# Redesigning a nanobody against a DUF4248 domain-containing protein

The target is a DUF4248 domain-containing protein from Larkinella terrae, and the sequence shown may be one domain of it. The binder is a nanobody.

Target sequence: MVTTMKKQGPGFRKKVNLFEYDPNRIAFETAYKSFGRSHRQIARQEFCKIHGIQEHTFRAKLCGVQKTYEREAQWMQLFDPYTQAMA

Starting nanobody: QVQLQESGGGLVQAGGSLRLSCAASGRTLSNAVVAWFRQTPGKEREFVAAISVSRGKTLYADSVKGRLTISRGNAKNTVSLQMNVLKPDDTAVYYCAATIISSTGFATYWGQGTQVTVSS

This is the structural model for those sequences.
Amino acid sequence: MVTTMKKQGPGFRKKVNLFEYDPNRIAFETAYKSFGRSHRQIARQEFCKIHGIQEHTFRAKLCGVQKTYEREAQWMQLFDPYTQAMA
Amino acid sequence: QVQLQESGGGLVQAGGSLRLSCAASGRTLSNAVVAWFRQTPGKEREFVAAISVSRGKTLYADSVKGRLTISRGNAKNTVSLQMNVLKPDDTAVYYCAATIISSTGFATYWGQGTQVTVSS
């Protein structure tokens, strides 16, 4: 039996932001941050309401700690906080 | 059905500049988020910069702020990455990716990559 033992010592990278470089997260963050400050708040509140999530989960998606799904990125990119929502 | 083509890569001395371009065919980028990523062999692909084409918002990785600029390109349906004060650590294959959103779907399309090599 050949066993390759992986050392779990100092310097082994722990997961932190597994989805940091996920294109869905990038699209989500870019769309969200394209709104002005007060309109960003509207977008965040409506997103959380529609998807049934808490604001801390929203922040985790923005930084890549939690996964942003395709439909979530799509929703944010299509959402218009300046007029009546089309979603 | 969307094809992205990167161009503008090459060999440059440290401190030099390059301008990368990403051109799309088959579909407009007007409703896209376009991002540049880079990768060196044996390392995880790294985000560089993104732009919401319709809204003009840009984002940058901390490692490139102040040196790289993403913008809409001069040619129709293009996005550019101006790269200044290049360092050997910027050596990588650069990929553009377009996340195109329509009422009928959502998809991310990737270019084939362009090599940037910065010699010291």

Every structure here is computed, and every change in binding is a shift in how favorably a structure prediction model rates the interface of that variant; nothing has been measured.

## Val33→Ser + Arg55→Phe

This variant changes Val33 in CDR1 and Arg55 in CDR2 of the starting nanobody, and predicted affinity decreases sharply. In the starting design, Val33 packs against the target's Ala27 and Thr30. The Arg55 side chain hydrogen-bonds to the target's Ser34 and to the backbone of its Ala31, Gln77 and Phe79. The variant has no reliable predicted pose. Phenylalanine cannot hydrogen-bond through its side chain, which probably contributes, though the serine may matter too. The starting design remains the current lead.

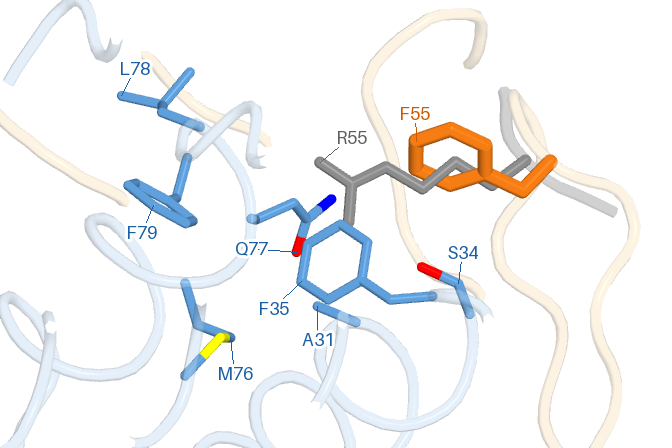
Arg55→Phe, with the old side chain in gray, the new one in orange and target residues in blue, including Ala31, Ser34, Gln77 and Phe79. In every panel, a dashed line is a polar contact in that particular model; the discussion ignores those that don't recur across predictions.

## Ser102→Gly

Here a single CDR3 residue loses its side chain, and the variant strongly underperforms the current lead in silico. Ser102 makes a backbone hydrogen bond to the target's Gln74, which glycine could in principle also make. The model nevertheless finds no dependable placement for the variant. Glycine's extra flexibility may unsettle the loop, but the contacts do not establish this. The starting design stays in place.

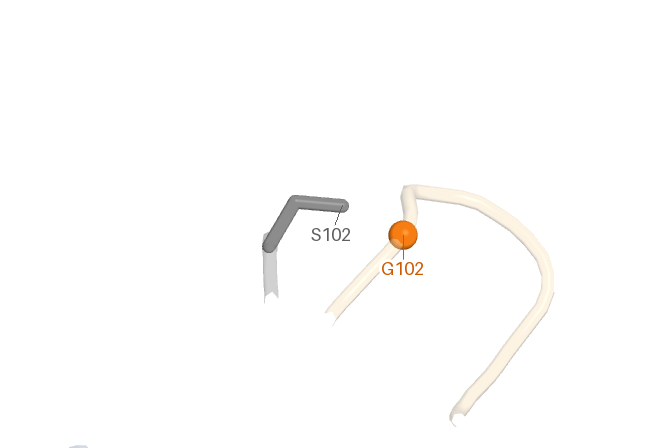
Ser102→Gly in CDR3, where no target residue is close enough to be drawn.

## Ser52→Asn + Phe106→Leu

One mutation is in CDR2 and the other in CDR3, and together they make predicted binding much stronger. Ser52 only grazes the target's Thr30, whereas Asn52 packs on it and hydrogen-bonds to both Thr30 and Gln77. Leu106 keeps Phe106's packing on the target's Glu70, Ala73 and Gln74 but gives up Asn24. Nearby, Arg55 gains packing on the target's Ala31, and Lys57 on its Thr30. Asparagine's larger polar side chain plausibly helps by reaching hydrogen-bonding partners, but the pair is not separated. Both mutations carry forward in the new current lead.

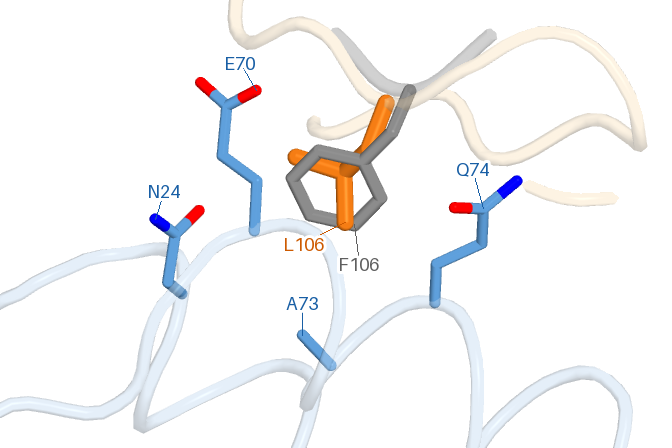
Phe106→Leu beside the target's Asn24, Glu70, Ala73 and Gln74.

## Lys57→Asn + Leu106→Asp

This variant alters CDR2 and CDR3 of the new lead, and the pair is predicted to be very harmful. Before the change, Lys57 packs on the target's Thr30, Lys33 and Ser34, while Leu106 packs on Glu70, Ala73 and Gln74. Neither new residue has a trustworthy predicted position. Asp106 would put a negative charge near the target's Glu70, so repulsion is a likely factor, although the share of Lys57→Asn is unknown. The lead is unchanged.

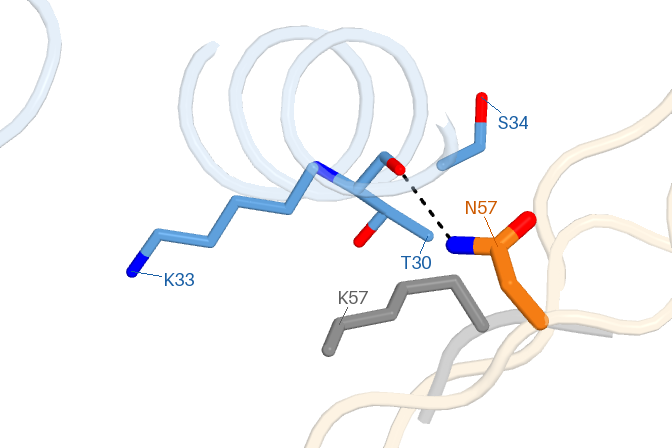
Lys57→Asn near the target's Thr30, Lys33 and Ser34.

## Ala50→Met + Thr99→Tyr

Two small residues, one in CDR2 and one in CDR3, become much larger, and predicted affinity drops a long way. Ala50 lies at the edge of contact with the target's Ile26, as Thr99 does with its Pro23 and Ala27. The variant yields no convincing complex. Crowding by the bulkier side chains is a reasonable inference, but it could come from either position. Neither mutation is kept.

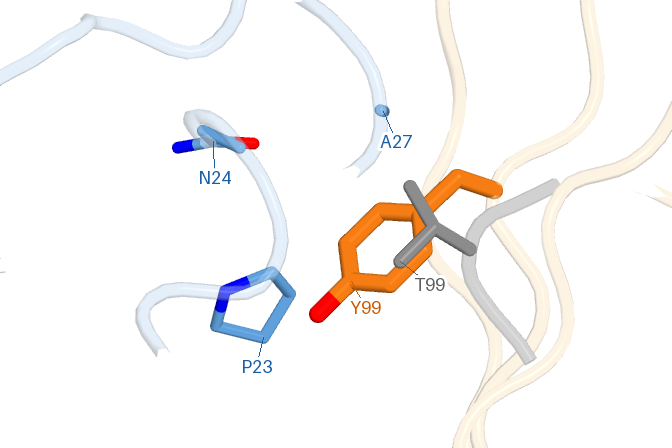
Thr99→Tyr near the target's Pro23, Asn24 and Ala27.

## Asn52→Phe + Gly105→Leu

With these mutations in CDR2 and CDR3, predicted binding is far weaker than in the current lead. Phe52 packs on the target's Ala31, Ser34 and Gln77, but Asn52's hydrogen bonds to Thr30 and Gln77 are gone. Leu105 finds no lasting contact. Arg55 also loses its packing on the target's Ala31 and its hydrogen bond to the backbone of Gln77. The likely cost is trading a polar side chain for one that cannot hydrogen-bond, though Leu105 may contribute. Asn52 and Gly105 stay.

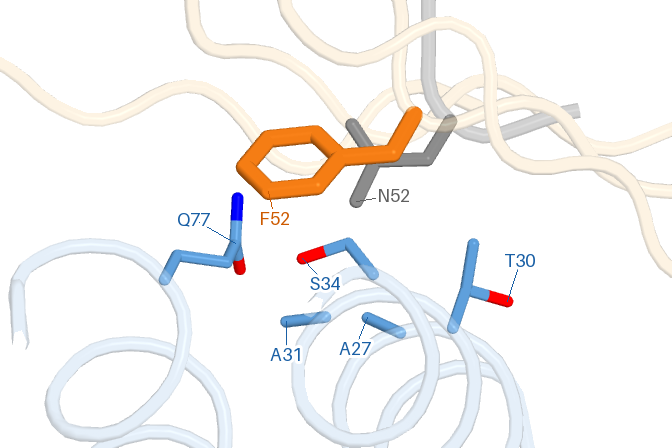
Asn52→Phe with the target's Ala27, Thr30, Ala31, Ser34 and Gln77.

## Lys57→Arg + Ser102→Lys

This variant swaps one basic residue for another in CDR2 and adds a lysine in CDR3, and it falls far below the current lead in silico. Arg57 still packs on the target's Lys33 and Ser34 but not on Thr30, and it sits close to the target's Arg40. Lys102 preserves the backbone hydrogen bond to Gln74, while neighboring Ile101 stops packing on that residue. Repulsion between Arg57 and Arg40 may explain part of the loss. The lead keeps Lys57 and Ser102.

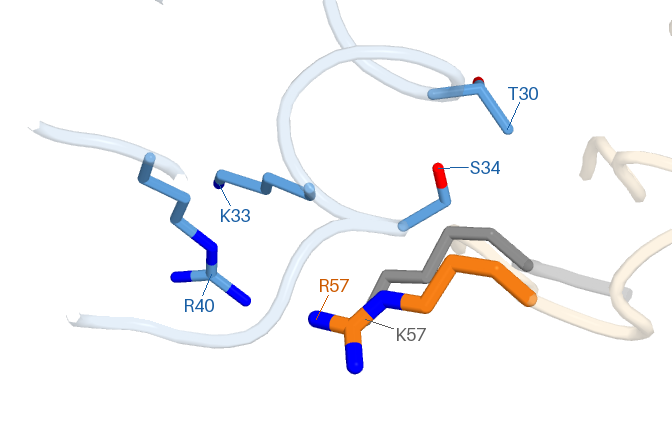
Lys57→Arg with the target's Thr30, Lys33, Ser34 and Arg40.

## Thr99→Ser + Gly105→Ser

Both mutations are small and both lie in CDR3, yet the variant is predicted to bind much less well. Thr99 only brushes the target's Pro23 and Ala27, and Gly105 its Gln74. After the change, the model no longer commits to a binding mode. Such light contacts do not explain so large a drop, and the two mutations cannot be told apart. The current lead stands.

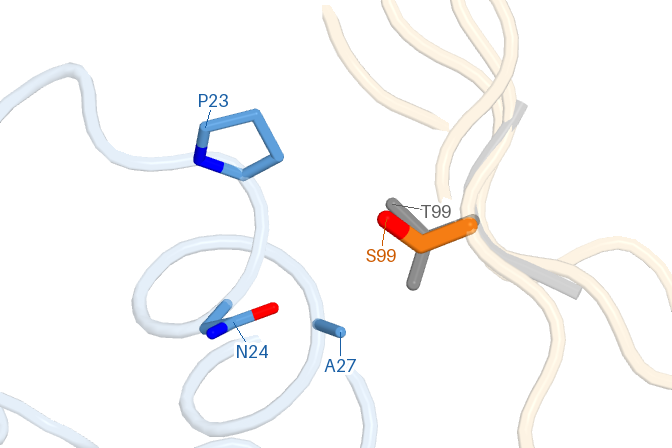
Thr99→Ser near the target's Pro23, Asn24 and Ala27.

## Asn52→Leu + Leu59→Ile

Two CDR2 residues change, and the predicted effect is strongly harmful. Leu52 merely skims the target's Thr30, Ala31 and Ser34, without Asn52's hydrogen bonds to Thr30 and Gln77. Ile59 packs on the target's Glu29 and Thr30 just as Leu59 does. The pose shifts, and Arg55 loses its packing on Ala31 and its hydrogen bond to the backbone of Gln77. Leucine's inability to hydrogen-bond at position 52 is the more likely problem. Neither mutation is adopted.

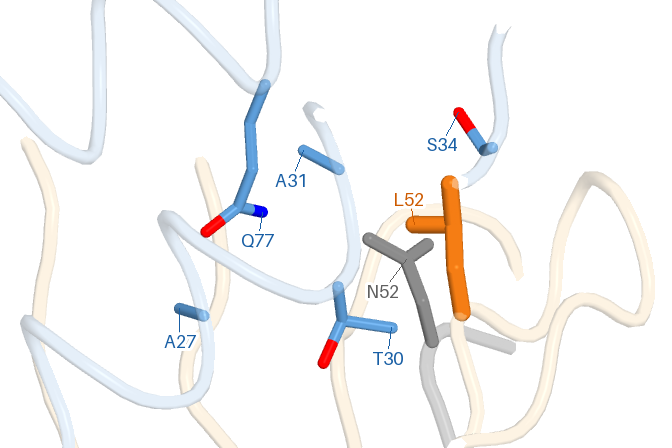
Asn52→Leu with the target's Ala27, Thr30, Ala31, Ser34 and Gln77.

## Ala107→Lys

This variant places a single lysine in CDR3, and it outperforms the current lead in silico by a clear margin. Neither Ala107 nor Lys107 has a steady contact with the target. Around it, Leu106 gains a backbone-to-backbone hydrogen bond with the target's Glu70, and Trp110 packs on its Pro23. In exchange, Arg55 loses its hydrogen bond to Ser34, and Ile101 its packing on Gln77. The benefit therefore seems indirect, and the contacts do not show how lysine produces it. Lys107 joins Asn52 and Leu106 in the new current lead.

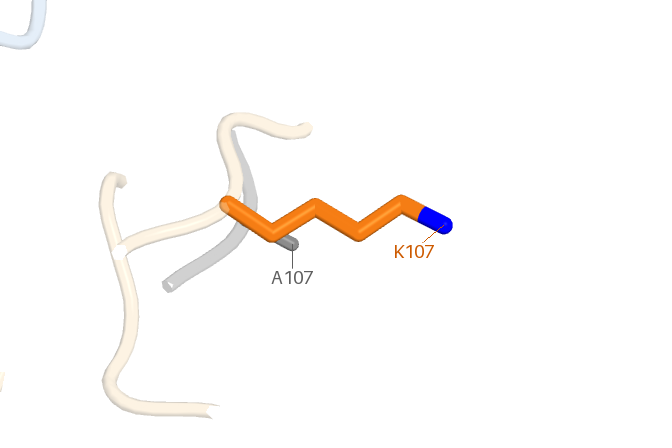
Ala107→Lys in CDR3, where no target residue is close enough to be drawn.

## Arg55→Ile + Leu106→Ser

Here CDR2 loses its arginine and CDR3 its leucine, and predicted affinity falls steeply. In the lead, Arg55 packs on the target's Ala31, Ser34 and Phe35 and hydrogen-bonds to the backbone of Met76, Gln77 and Phe79. Leu106 packs on Ala73 and Gln74. No firm pose survives the double change. Isoleucine cannot replace arginine's hydrogen bonds, and serine offers less nonpolar surface, so either could be at fault. Arg55 and Leu106 are retained.

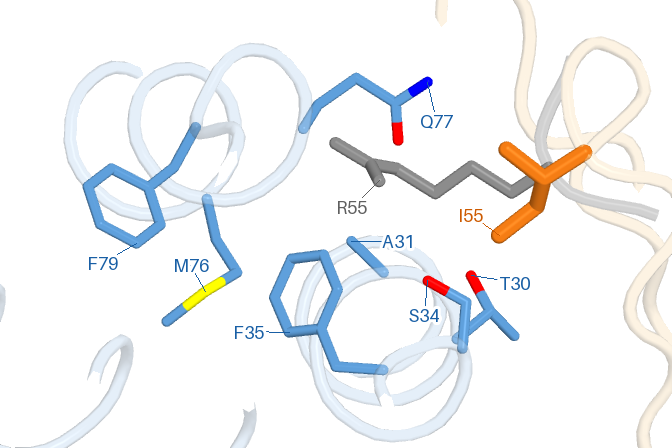
Arg55→Ile with target residues including Ala31, Ser34, Phe35, Gln77 and Phe79.

## Ala50→Leu + Arg55→Val

Both mutations are in CDR2, and the variant greatly underperforms the current lead in silico. Ala50 makes only marginal contact with the target's Ile26 and Thr30, while Arg55 holds the backbone of Met76, Gln77 and Phe79. The model gives no secure arrangement for the new pair. Valine's lack of hydrogen-bonding groups probably matters, but the larger residue at position 50 is not cleared. The lead does not change.

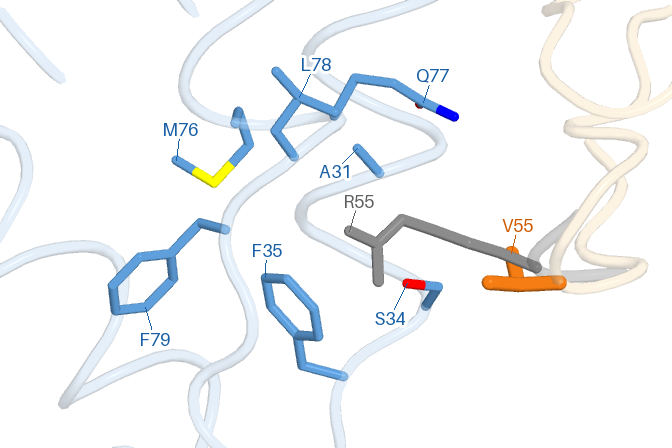
Arg55→Val with target residues including Ala31, Ser34, Phe35, Gln77 and Phe79.

## Ser103→Phe + Thr108→Ser

This CDR3 pair is predicted to be very harmful. Phe103 makes a backbone hydrogen bond to the target's Gln74, where Ser103 only grazes Arg71. Ser108, however, hardly meets the target's Pro23, on which Thr108 packs. Trp110 also leaves Pro23, and Leu106 loses its backbone hydrogen bond with Glu70. Serine is smaller than threonine and has less to set against the proline, which may account for some of the loss. The current lead keeps both original residues.

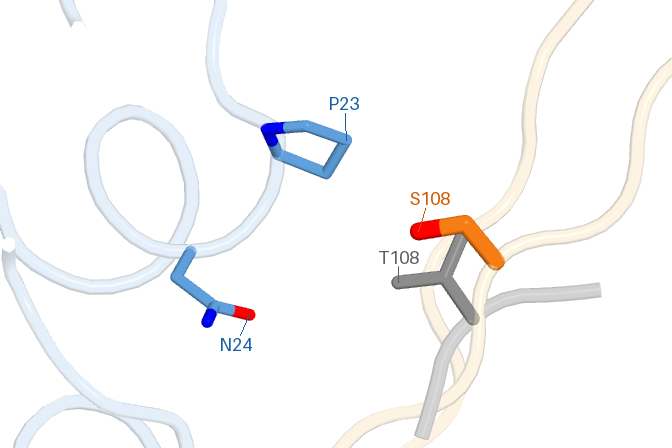
Thr108→Ser beside the target's Pro23 and Asn24.

## Leu59→Thr + Leu106→Val

Leucines in CDR2 and CDR3 are both replaced by smaller residues, and predicted binding becomes far weaker. Leu59 packs on the target's Glu29 and Thr30, and Leu106 on its Ala73 and Gln74. With both altered, no credible complex emerges. Reduced nonpolar surface fits the result, but the variant does not show which leucine matters more. Both remain in the lead.

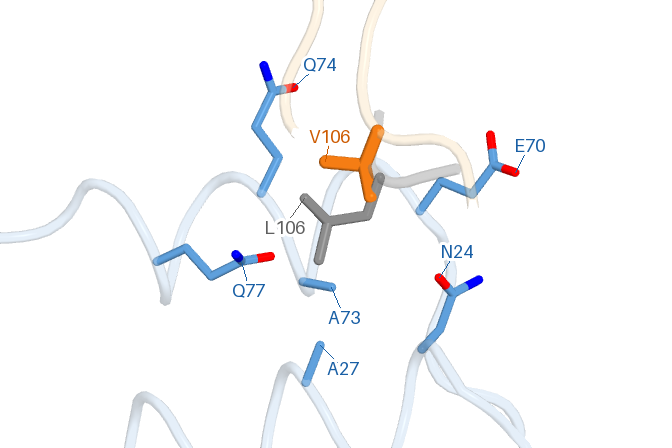
Leu106→Val with target residues including Glu70, Ala73 and Gln74.

## Arg55→Asn

Arg55 in CDR2 changes alone this time, and predicted affinity again decreases sharply. The arginine's packing on the target's Ala31, Ser34 and Phe35, and its hydrogen bonds to the backbone of Met76, Gln77 and Phe79, have no dependable replacement in the model. Asparagine is polar but shorter and uncharged, so it probably cannot span the same set of partners. Arg55 stays.

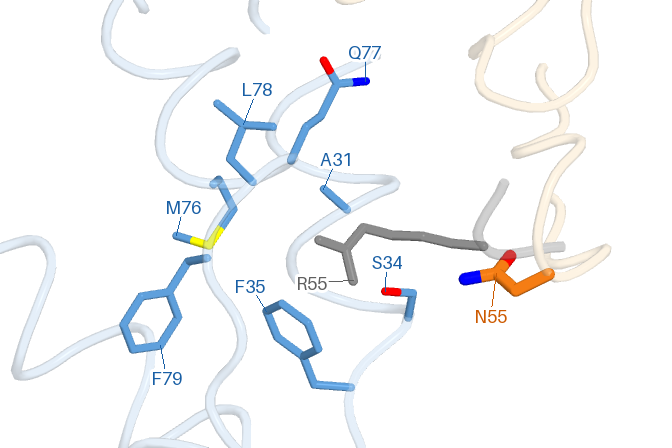
Arg55→Asn with target residues including Ala31, Ser34, Phe35, Gln77 and Phe79.

## Gly105→Trp

The smallest residue in CDR3 becomes the largest, and the variant is predicted to be harmless, roughly level with the current lead. Trp105 just touches the target's Gln74, much as Gly105 does. Ser103 gains a backbone hydrogen bond to Gln74 and Arg55 one to Ser34, while Leu106 loses its backbone bond with Glu70. These gains and losses may offset each other. With no clear advantage, the mutation is not carried forward.

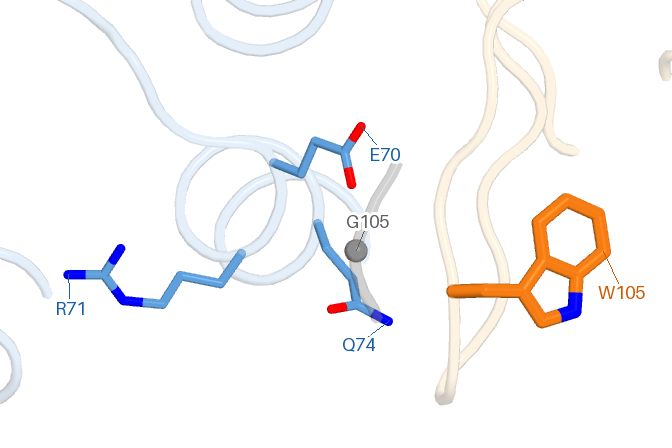
Gly105→Trp near the target's Glu70, Arg71 and Gln74.

## Leu59→Ile

This CDR2 mutation, now on its own, leaves predicted affinity essentially unchanged. Ile59 packs on the target's Glu29 and Thr30, as Leu59 does. Elsewhere, Leu106 exchanges its backbone hydrogen bond with Glu70 for packing on the same residue, and Trp110 leaves Pro23. The two side chains are alike in size and polarity, which fits the result. Leu59 remains in the lead.

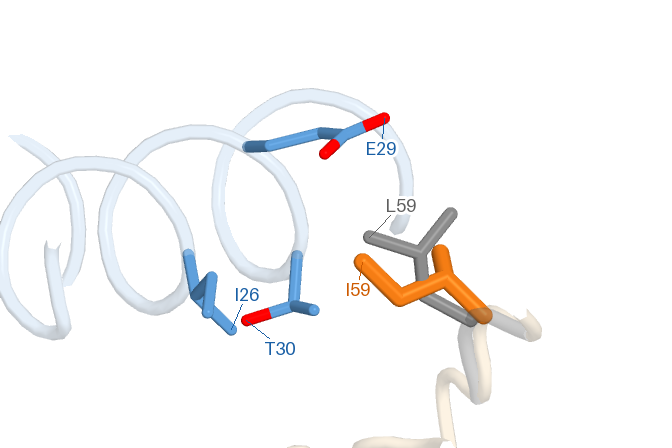
Leu59→Ile with the target's Ile26, Glu29 and Thr30.

## Thr99→Asp + Gly105→Ser

This CDR3 pair sends predicted affinity down sharply. Thr99 lies lightly against the target's Pro23, Asn24 and Ala27, and the variant has no pose worth trusting. A negative charge beside these uncharged residues is probably unfavorable, but Gly105→Ser could share the blame. The current lead is kept.

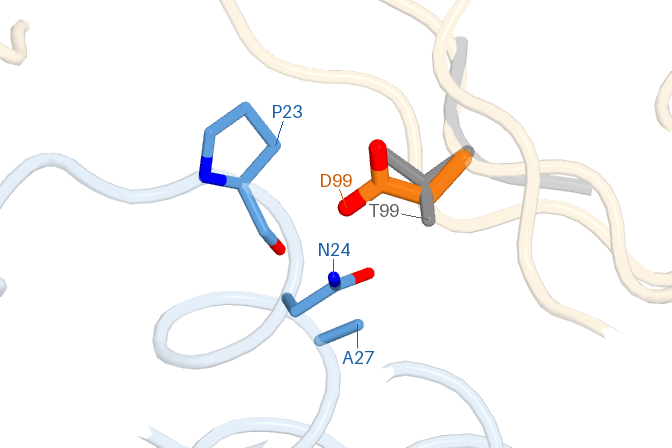
Thr99→Asp near the target's Pro23, Asn24 and Ala27.

## Ser103→Lys

A lone lysine enters CDR3, and the variant performs far worse than the current lead in silico. Ser103 grazes the target's Arg71. In the variant, the nanobody adopts a different pose, with Lys103 making a backbone hydrogen bond to the target's His39. Repulsion between the new lysine and Arg71 may disfavor the original arrangement. Ser103 is retained.

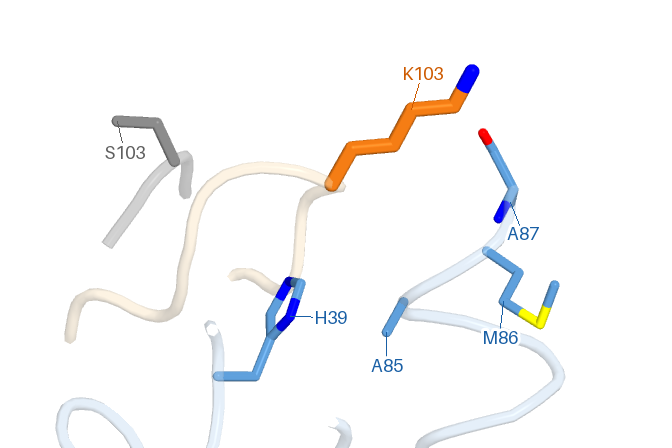
Ser103→Lys, with the old binder laid onto the new pose and the target's His39, Ala85, Met86 and Ala87 drawn.

## The overall best design

The best design carries Ser52→Asn, Phe106→Leu and Ala107→Lys, and its predicted binding is much stronger than that of the starting nanobody.

Final nanobody: QVQLQESGGGLVQAGGSLRLSCAASGRTLSNAVVAWFRQTPGKEREFVAAINVSRGKTLYADSVKGRLTISRGNAKNTVSLQMNVLKPDDTAVYYCAATIISSTGLKTYWGQGTQVTVSS

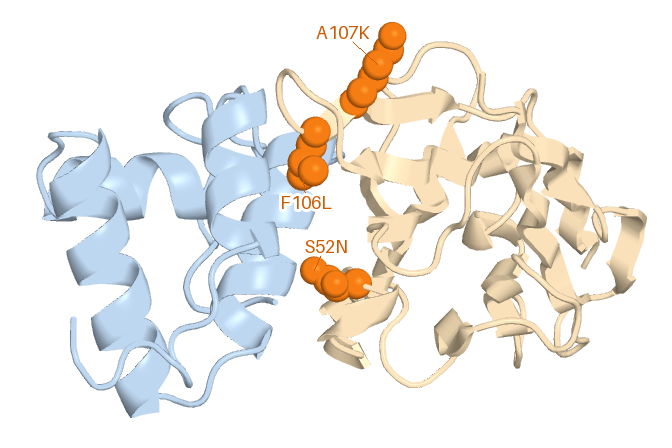
The whole final complex, with the target in pale blue, the binder in pale orange and the side chains that differ from the start as orange spheres.

## What this target wants from a binder

The predictions favor an arginine at position 55 above all. It reaches the backbone of the target's Met76, Gln77 and Phe79, and no replacement tried there holds up, including asparagine on its own. Position 52 favors asparagine, which can hydrogen-bond to Thr30 and Gln77; phenylalanine and leucine both fare badly there, though always alongside another mutation.

Around these polar contacts, the target favors nonpolar packing of the right size. Leu106 suits the surface formed by Ala73 and Gln74, while aspartate, serine and valine all appear in failing pairs. Position 59 accepts leucine or isoleucine against Glu29 and Thr30. Lys57 looks better than arginine or asparagine, with the same caveat about pairs. Phe37, Glu46 and Phe47 of the framework pack on Tyr21, but were never varied.

In CDR3, Ser102 and Ser103 are best left alone: glycine at 102 and lysine at 103 are each harmful in isolation. Thr99 also seems sensitive, although every test of it includes a second mutation. Position 105 tolerates tryptophan, and Lys107 is predicted to help without touching the target steadily.

The main things to avoid are losing the hydrogen bonds at positions 52 and 55, placing negative charge near Glu70, and adding positive charge near Arg40 or Arg71. The charge warnings are inferences, and the first two rest on paired mutations.